Target, a THUMP domain-containing protein from Sulfolobaceae: MNSYPKVILTTGNNKGRKCAAEVLNRVIPYDENARVEEEVRNVISVYSKLDPLTLYGLLRSAPPSSAFKIFPLMTTTGADAKEAIKEGIITLENKKIQKFYVECYKRGGEINCRELEIGIGMGMRGKGTVNYTDPDSVLFINVMRNFIGLSVLKKGQEKLSASTLKLNI

Starting minibinder, 76 residues: NEEKAFKILSKITGKEQKVQRKINKLKKELAESDDPKIKKKLKKAKKKRKKLIFEFADVADENGLFPGEELKKAAE

The predicted pose of the binder on its target:
Amino acid sequence: MNSYPKVILTTGNNKGRKCAAEVLNRVIPYDENARVEEEVRNVISVYSKLDPLTLYGLLRSAPPSSAFKIFPLMTTTGADAKEAIKEGIITLENKKIQKFYVECYKRGGEINCRELEIGIGMGMRGKGTVNYTDPDSVLFINVMRNFIGLSVLKKGQEKLSASTLKLNI
Amino acid sequence: NEEKAFKILSKITGKEQKVQRKINKLKKELAESDDPKIKKKLKKAKKKRKKLIFEFADVADENGLFPGEELKKAAE
């Protein structure tokens, strides 16, 4: 099996198995071949024929009780910093995002998050401005063991807790 | 807005999940008895679920959340 997952979710401590079951139950009716794996502790991946944004919508409309954050992986690359930086810049340009920041998470991978953050920031000079307070969007990067996943969401849209429902979006 | 749209999607999801539980119960009953009345109820429940999925997909599409066509195909 060599396909990349479409969505990453984080869970409460030691809730990976419970969250995986809840996610699978939500997705199976729409893709009977869906799989959910716990990649590292408290981080689960959803494998499905469905588009990342479709999965995001399905899961956000019936959030798993143990899920903390959700990342639809709109773009994936191999575990290569240059490739991830290039794809991050392309993604921000294609979506015409002018105010942004990068938030990078290590989820078992070894690629340096600061290298990705700096590289994308430098590559976006003259095209956009880093803004932590009032961004148009946030570029989320999840560094996995064998690949890097990229998600563009509005600030707060990665959260599945009650606090996400209180956000003005 | 997006918050209102997801509240609507959540409500439709609640209805769809209730129908899915009924489908699961009817499938179990059908496995124990090859009863034509149970088959008829199951077919009706599946049709209701499909209608709810189409409604869900239409709301998502109308509000620019994600294209609904993929879910409609999965429901057919």

The site on the target is largely helical, taking in Asn25 to Tyr30 and Thr54 to Ser61, with loop residues such as Glu32, Leu50 and Asp51 nearby. All structures and binding outcomes here come from computation, not experiment. Every mutation is in the binder, and each variant is compared with the baseline, the best design so far.

## Positions 6 and 49

Q: What do Phe6Leu and Arg49Asn do?

A: The variant badly underperforms in silico, and no reliable complex is modelled. In the baseline, helix 1's Phe6 packs against target Tyr56, Gly57 and Arg60, while helix 2's Arg49 grazes target Pro29 and Tyr30. Losing the aromatic ring may matter, but either mutation could be responsible.

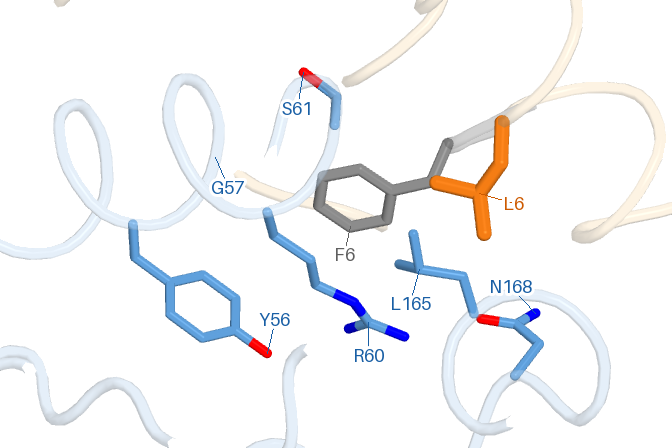
Phe6Leu near target Tyr56, Gly57 and Arg60, with the old side chain gray, the new one orange and target residues blue. Here and below, any dashes link polar atoms that lie close in one sampled model; the description keeps to bonds found in a majority of the models.

## Positions 16 and 74

Q: How do Glu16Gln and Ala74Leu fare?

A: They are predicted to weaken binding greatly, leaving no dependable pose. Glutamine cannot keep the salt bridge from helix 1's Glu16 to target Arg26. In helix 3, leucine adds bulk where Ala74 rests against target Tyr30. The two effects cannot be separated.

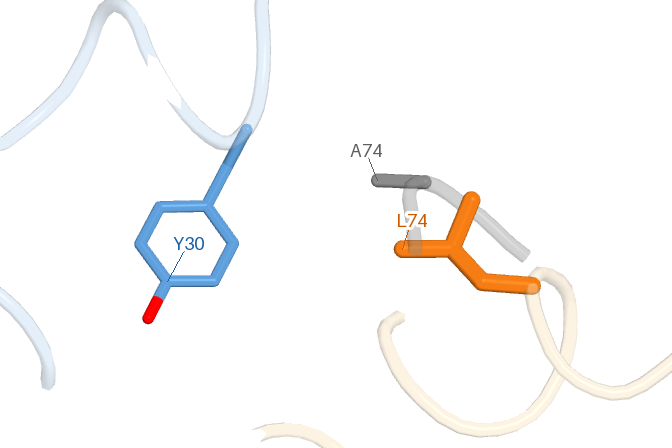
Ala74Leu beside target Tyr30, with the variant laid onto the earlier pose.

## Position 10

Q: What comes of Ser10Arg?

A: It is predicted to strengthen binding and becomes the baseline. Ser10, in helix 1, only brushes target Ser61, whereas arginine packs against it. The longer side chain probably helps by reaching across the gap.

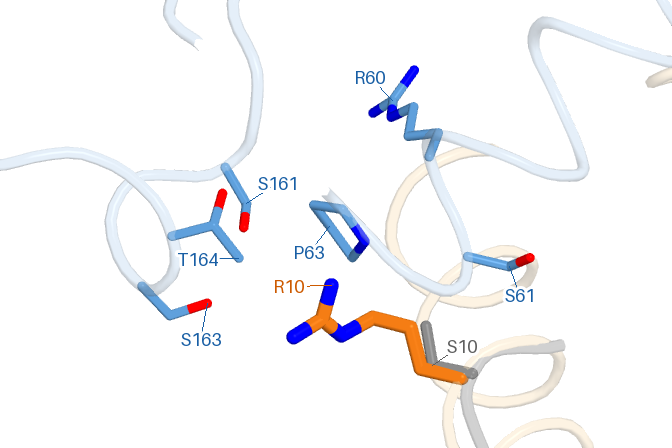
Ser10Arg near target Arg60, Ser61 and Pro63.

## Position 65

Q: What happens with Leu65Arg?

A: This variant is expected to be a much weaker binder, with no trustworthy pose. Leu65 lies in a loop and has no steady contact with the target, so contacts do not explain the result. It may support the binder's own fold.

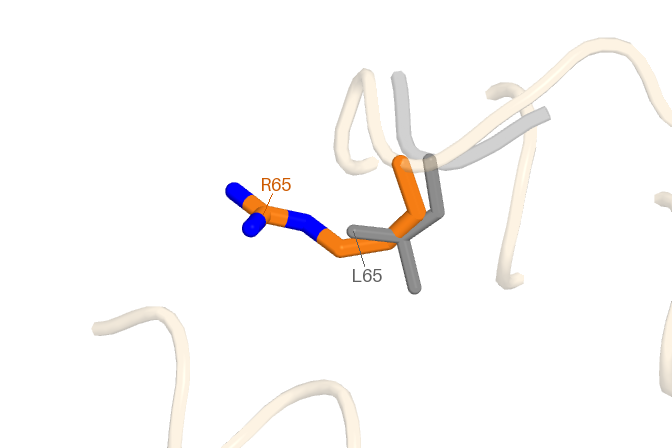
Leu65Arg, with no target residue close enough to draw.

## Positions 2 and 56

Q: How does Glu2Met with Phe56Lys compare?

A: The pair underperforms in silico. In helix 1, Met2 still packs against target Gln157 but lacks glutamate's hydrogen bond to it and salt bridge to target Arg60. In helix 2, Lys56 trades packing on target Leu58 and Ser61 for a hydrogen bond to target Tyr30. Binder Thr13 and Glu16 also lose their bonds to target Arg26. The gains apparently fail to cover these losses.

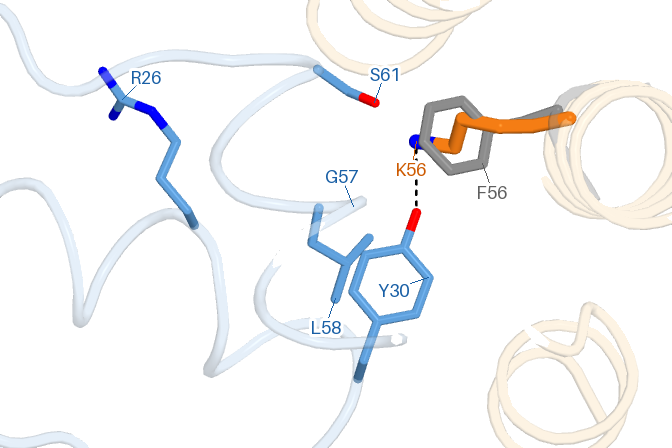
Phe56Lys near target Tyr30, Leu58 and Ser61.

## Positions 10, 66 and 70

Q: What about Arg10Asp, Phe66Tyr and Glu70Ser?

A: Binding is predicted to weaken sharply, and no convincing complex forms. Aspartate shortens residue 10 and reverses its charge. Tyrosine adds a hydroxyl where the loop's Phe66 packs against target Leu53, Thr54 and Gly57. Serine may be too short to replace helix 3's Glu70, which packs on target Leu50 and hydrogen-bonds to target Thr54 and the Asp51 backbone.

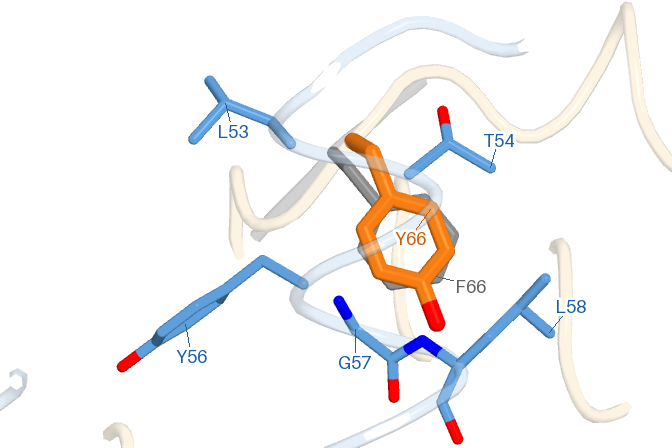
Phe66Tyr near target Leu53, Thr54 and Gly57, with the variant laid onto the earlier pose.

## Positions 6 and 70

Q: Where do Phe6Glu and Glu70Gln lead?

A: They yield what is expected to be a far weaker binder. The pose shifts, and Glu6 merely skims target Ser163 and Thr164, where phenylalanine packed on target Gly57 and Arg60. Gln70 bonds to target Thr54 but loses target Leu50 and Asp51. Binder Thr13 and Gln20 gain contacts while Glu2 and Arg10 lose some, so the cause is hard to place.

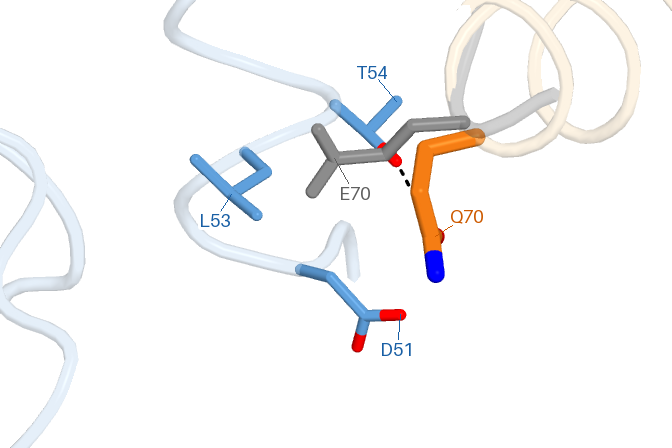
Glu70Gln near target Asp51, Leu53 and Thr54, with the old binder laid onto the new pose.

## Positions 16 and 17

Q: What is the effect of Glu16Leu and Gln17Met?

A: Together they outperform the baseline in silico and are carried forward. Leu16 gives up the salt bridge to target Arg26 and packs against target Pro29 and Tyr30. Met17 packs on target Asn25, whereas glutamine only grazed target Arg26 and Ala62.

The pose shifts too: binder Glu2 exchanges target Arg60 and Gln157 for Thr164, binder Phe6 leaves target Gly57 for Leu165, and binder Thr13 settles on target Ala62. Covering the proline and tyrosine rings with a nonpolar side chain plausibly helps, though neither mutation is tested alone.

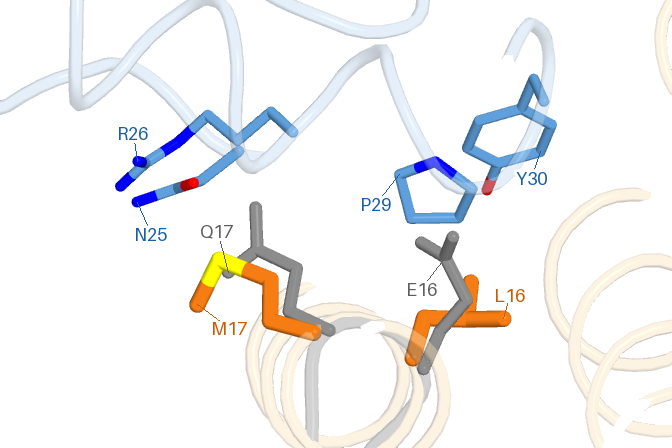
Glu16Leu and Gln17Met near target Asn25, Arg26, Pro29 and Tyr30, with the old binder laid onto the new pose.

## Positions 66 and 71

Q: How do Phe66Gln and Leu71Met perform?

A: They underperform heavily in silico, without a reliable pose. Phe66 had packed against target Gly57 and Leu167, and helix 3's Leu71 against target Tyr30 and Thr54. Glycine leaves an open surface that a flat ring can cover, which polar glutamine may do poorly. Flexible methionine could also contribute.

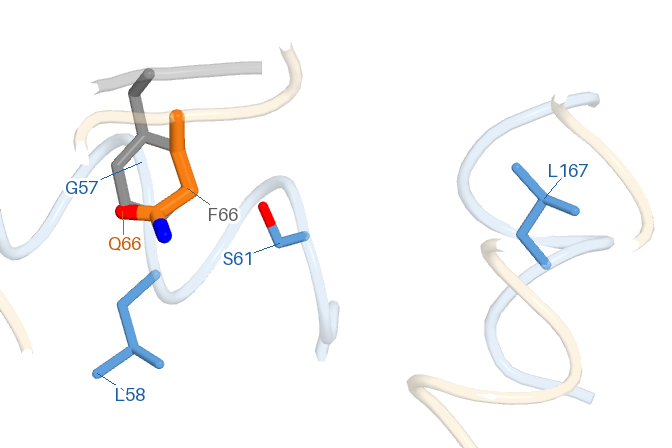
Phe66Gln near target Gly57, Leu58 and Leu167.

## Positions 16 and 74 again

Q: What follows from Leu16Ile and Ala74Leu?

A: A large weakening of binding is predicted. Ile16 keeps target Pro29 but loses Tyr30. Leu74 packs on target Lys49 and Leu50, which alanine only brushed. Binder Met17 moves from target Asn25 to Arg26, and binder Glu2 and Phe6 lose target Thr164 and Leu165, respectively. Ala74Leu has now appeared in two poor variants, but each also changes position 16.

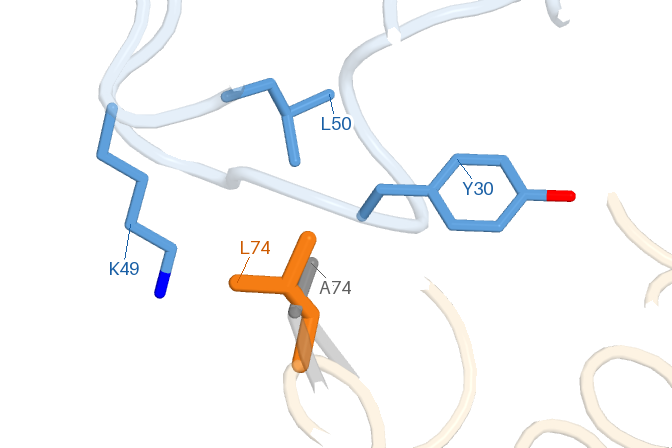
Ala74Leu near target Tyr30, Lys49 and Leu50.

## Positions 38, 72 and 74

Q: What do Ile38Ala, Lys72Tyr and Ala74Ile bring?

A: The variant is expected to be a stronger binder, and all three mutations join the baseline. Positions 38 (helix 2) and 72 (helix 3) make no steady target contact before or after. Ile74, like alanine, only lightly touches target Tyr30 and Leu50. Binder Met17 gains packing on target Arg26, but the contacts explain little of the improvement.

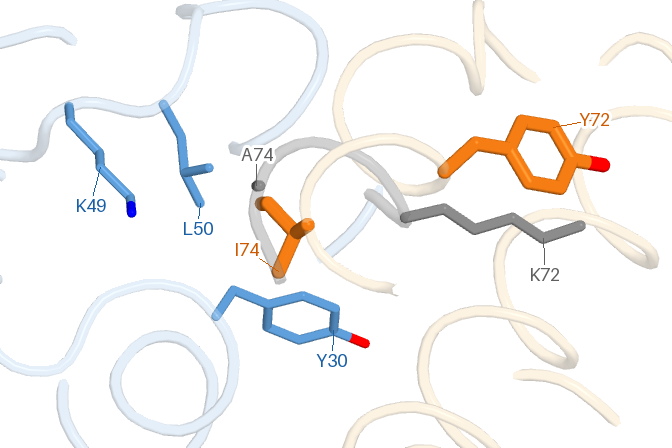
Ala74Ile and Lys72Tyr, shown with target Tyr30, Lys49 and Leu50.

## Positions 10 and 71

Q: How do Arg10Phe and Leu71Lys turn out?

A: They fall far short of the baseline in silico, with no credible pose. A rigid ring replaces the flexible Arg10, which by now packs on target Ala62. Lysine brings a charge to where Leu71 lies against target Tyr30 and Thr54. Burying that charge could be costly, although either mutation may be at fault.

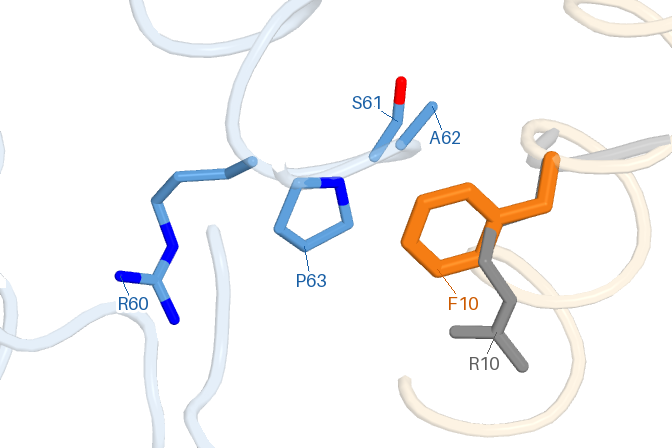
Arg10Phe near target Ser61 and Ala62, with the variant laid onto the earlier pose.

## Position 70

Q: What does Glu70Ile do?

A: It is predicted to weaken binding substantially. Glu70 packs on target Leu50 and Asp51 and hydrogen-bonds to target Thr54 and the Asp51 backbone. Isoleucine cannot form those bonds and scarcely reaches Asp51 or Thr54, and binder Met17 also loses target Arg26. Glutamate's bonds and reach seem to outweigh any repulsion from the target's nearby aspartate.

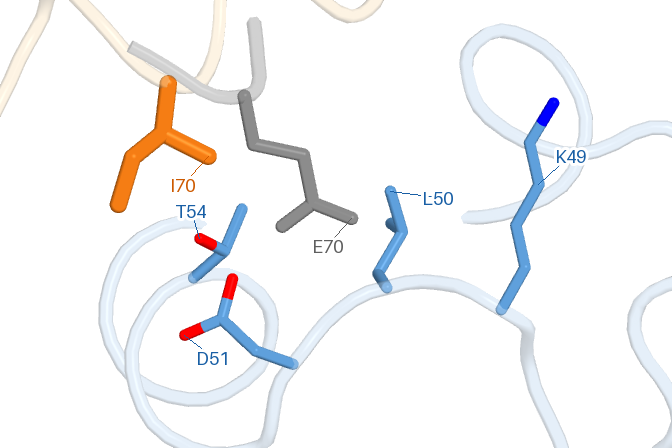
Glu70Ile near target Leu50, Asp51 and Thr54.

## Positions 16 and 65

Q: What results from Leu16Phe and Leu65Lys?

A: A much weaker binder is expected, and its placement is uncertain. Phenylalanine may crowd the spot where Leu16 meets target Pro29 and Tyr30. Leu65 only grazes target Leu167, yet arginine there was enough to lose the pose, so lysine could account for this result too.

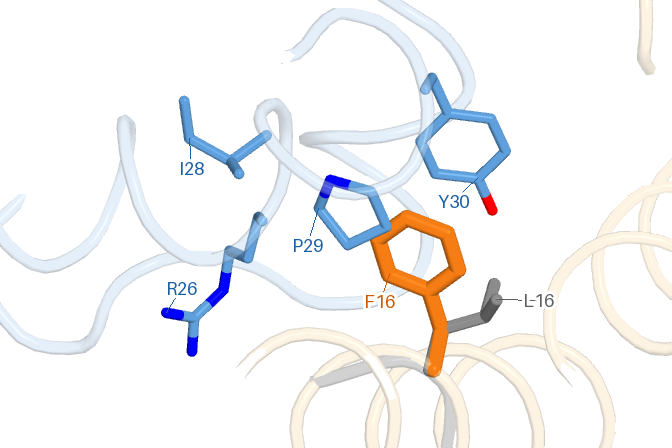
Leu16Phe near target Pro29 and Tyr30, with the variant laid onto the earlier pose.

## Positions 6, 56 and 70

Q: How do Phe6Tyr, Phe56His and Glu70Ala compare?

A: The trio underperforms in silico by a wide margin. Tyr6 keeps target Ser61 and adds Leu165, while His56 swaps packing on target Leu58 for a hydrogen bond to Ser61. Ala70 loses glutamate's hydrogen bonds and hardly touches target Thr54. Binder Leu71 moves off target Thr54 onto Leu58, and binder Ile74 packs more closely. Given the Glu70Ile result, position 70 is a likely contributor.

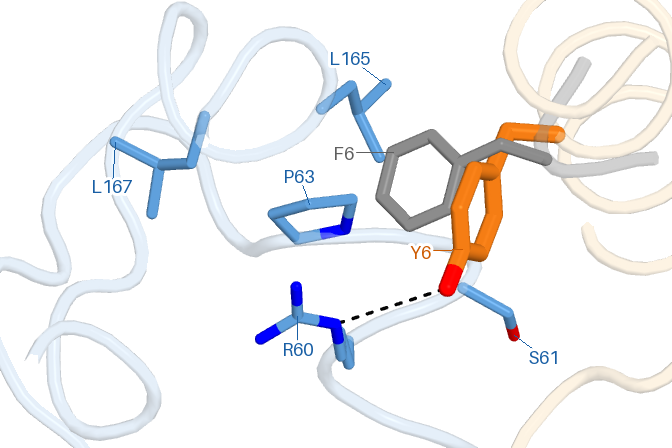
Phe6Tyr near target Ser61 and Leu165.

## The resulting design

The best design overall carries Ser10Arg, Glu16Leu, Gln17Met, Ile38Ala, Lys72Tyr and Ala74Ile. It far outperforms the start in silico, and its interface is modelled with confidence.

Final sequence: NEEKAFKILRKITGKLMKVQRKINKLKKELAESDDPKAKKKLKKAKKKRKKLIFEFADVADENGLFPGEELYKIAE

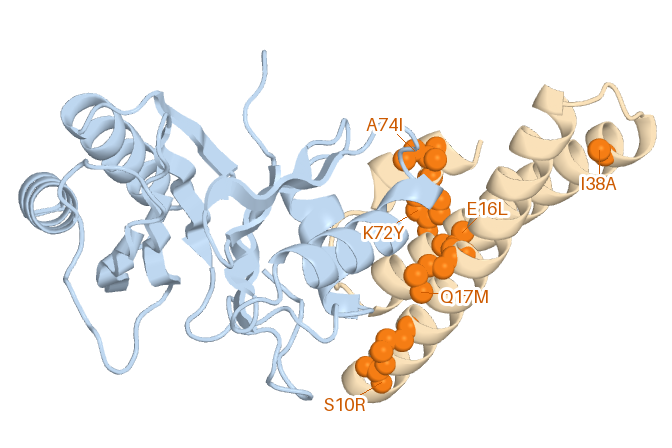
The final complex, with the target pale blue, the binder pale orange and side chains that differ from the start as orange spheres.

## What this target wants

The predictions favor nonpolar packing around the target's Pro29 and Tyr30, supplied by binder Leu16, Ile53 and Leu71, with binder Met17 against target Asn25 and Arg26. Binder Phe56 and Phe66 cover target Leu58 and Gly57, while binder Phe6, Leu9, Arg10 and Thr13 line target Ser61 and Ala62. At position 10, long arginine is preferred to serine.

Polar contacts complete the modelled interface. Binder Glu70 bonds to target Thr54 and the Asp51 backbone, and binder Gln20, Lys27 and Arg49 meet target Glu32 through a hydrogen bond or salt bridges.

The clearest things to avoid are a nonpolar replacement for Glu70 and a positive charge in place of Leu65, each predicted to be very costly in a single mutation. Variants that alter Phe6, Phe56, Phe66 or Leu71, or put leucine at 74, also underperform in silico, but always alongside other mutations, so those cautions are less certain.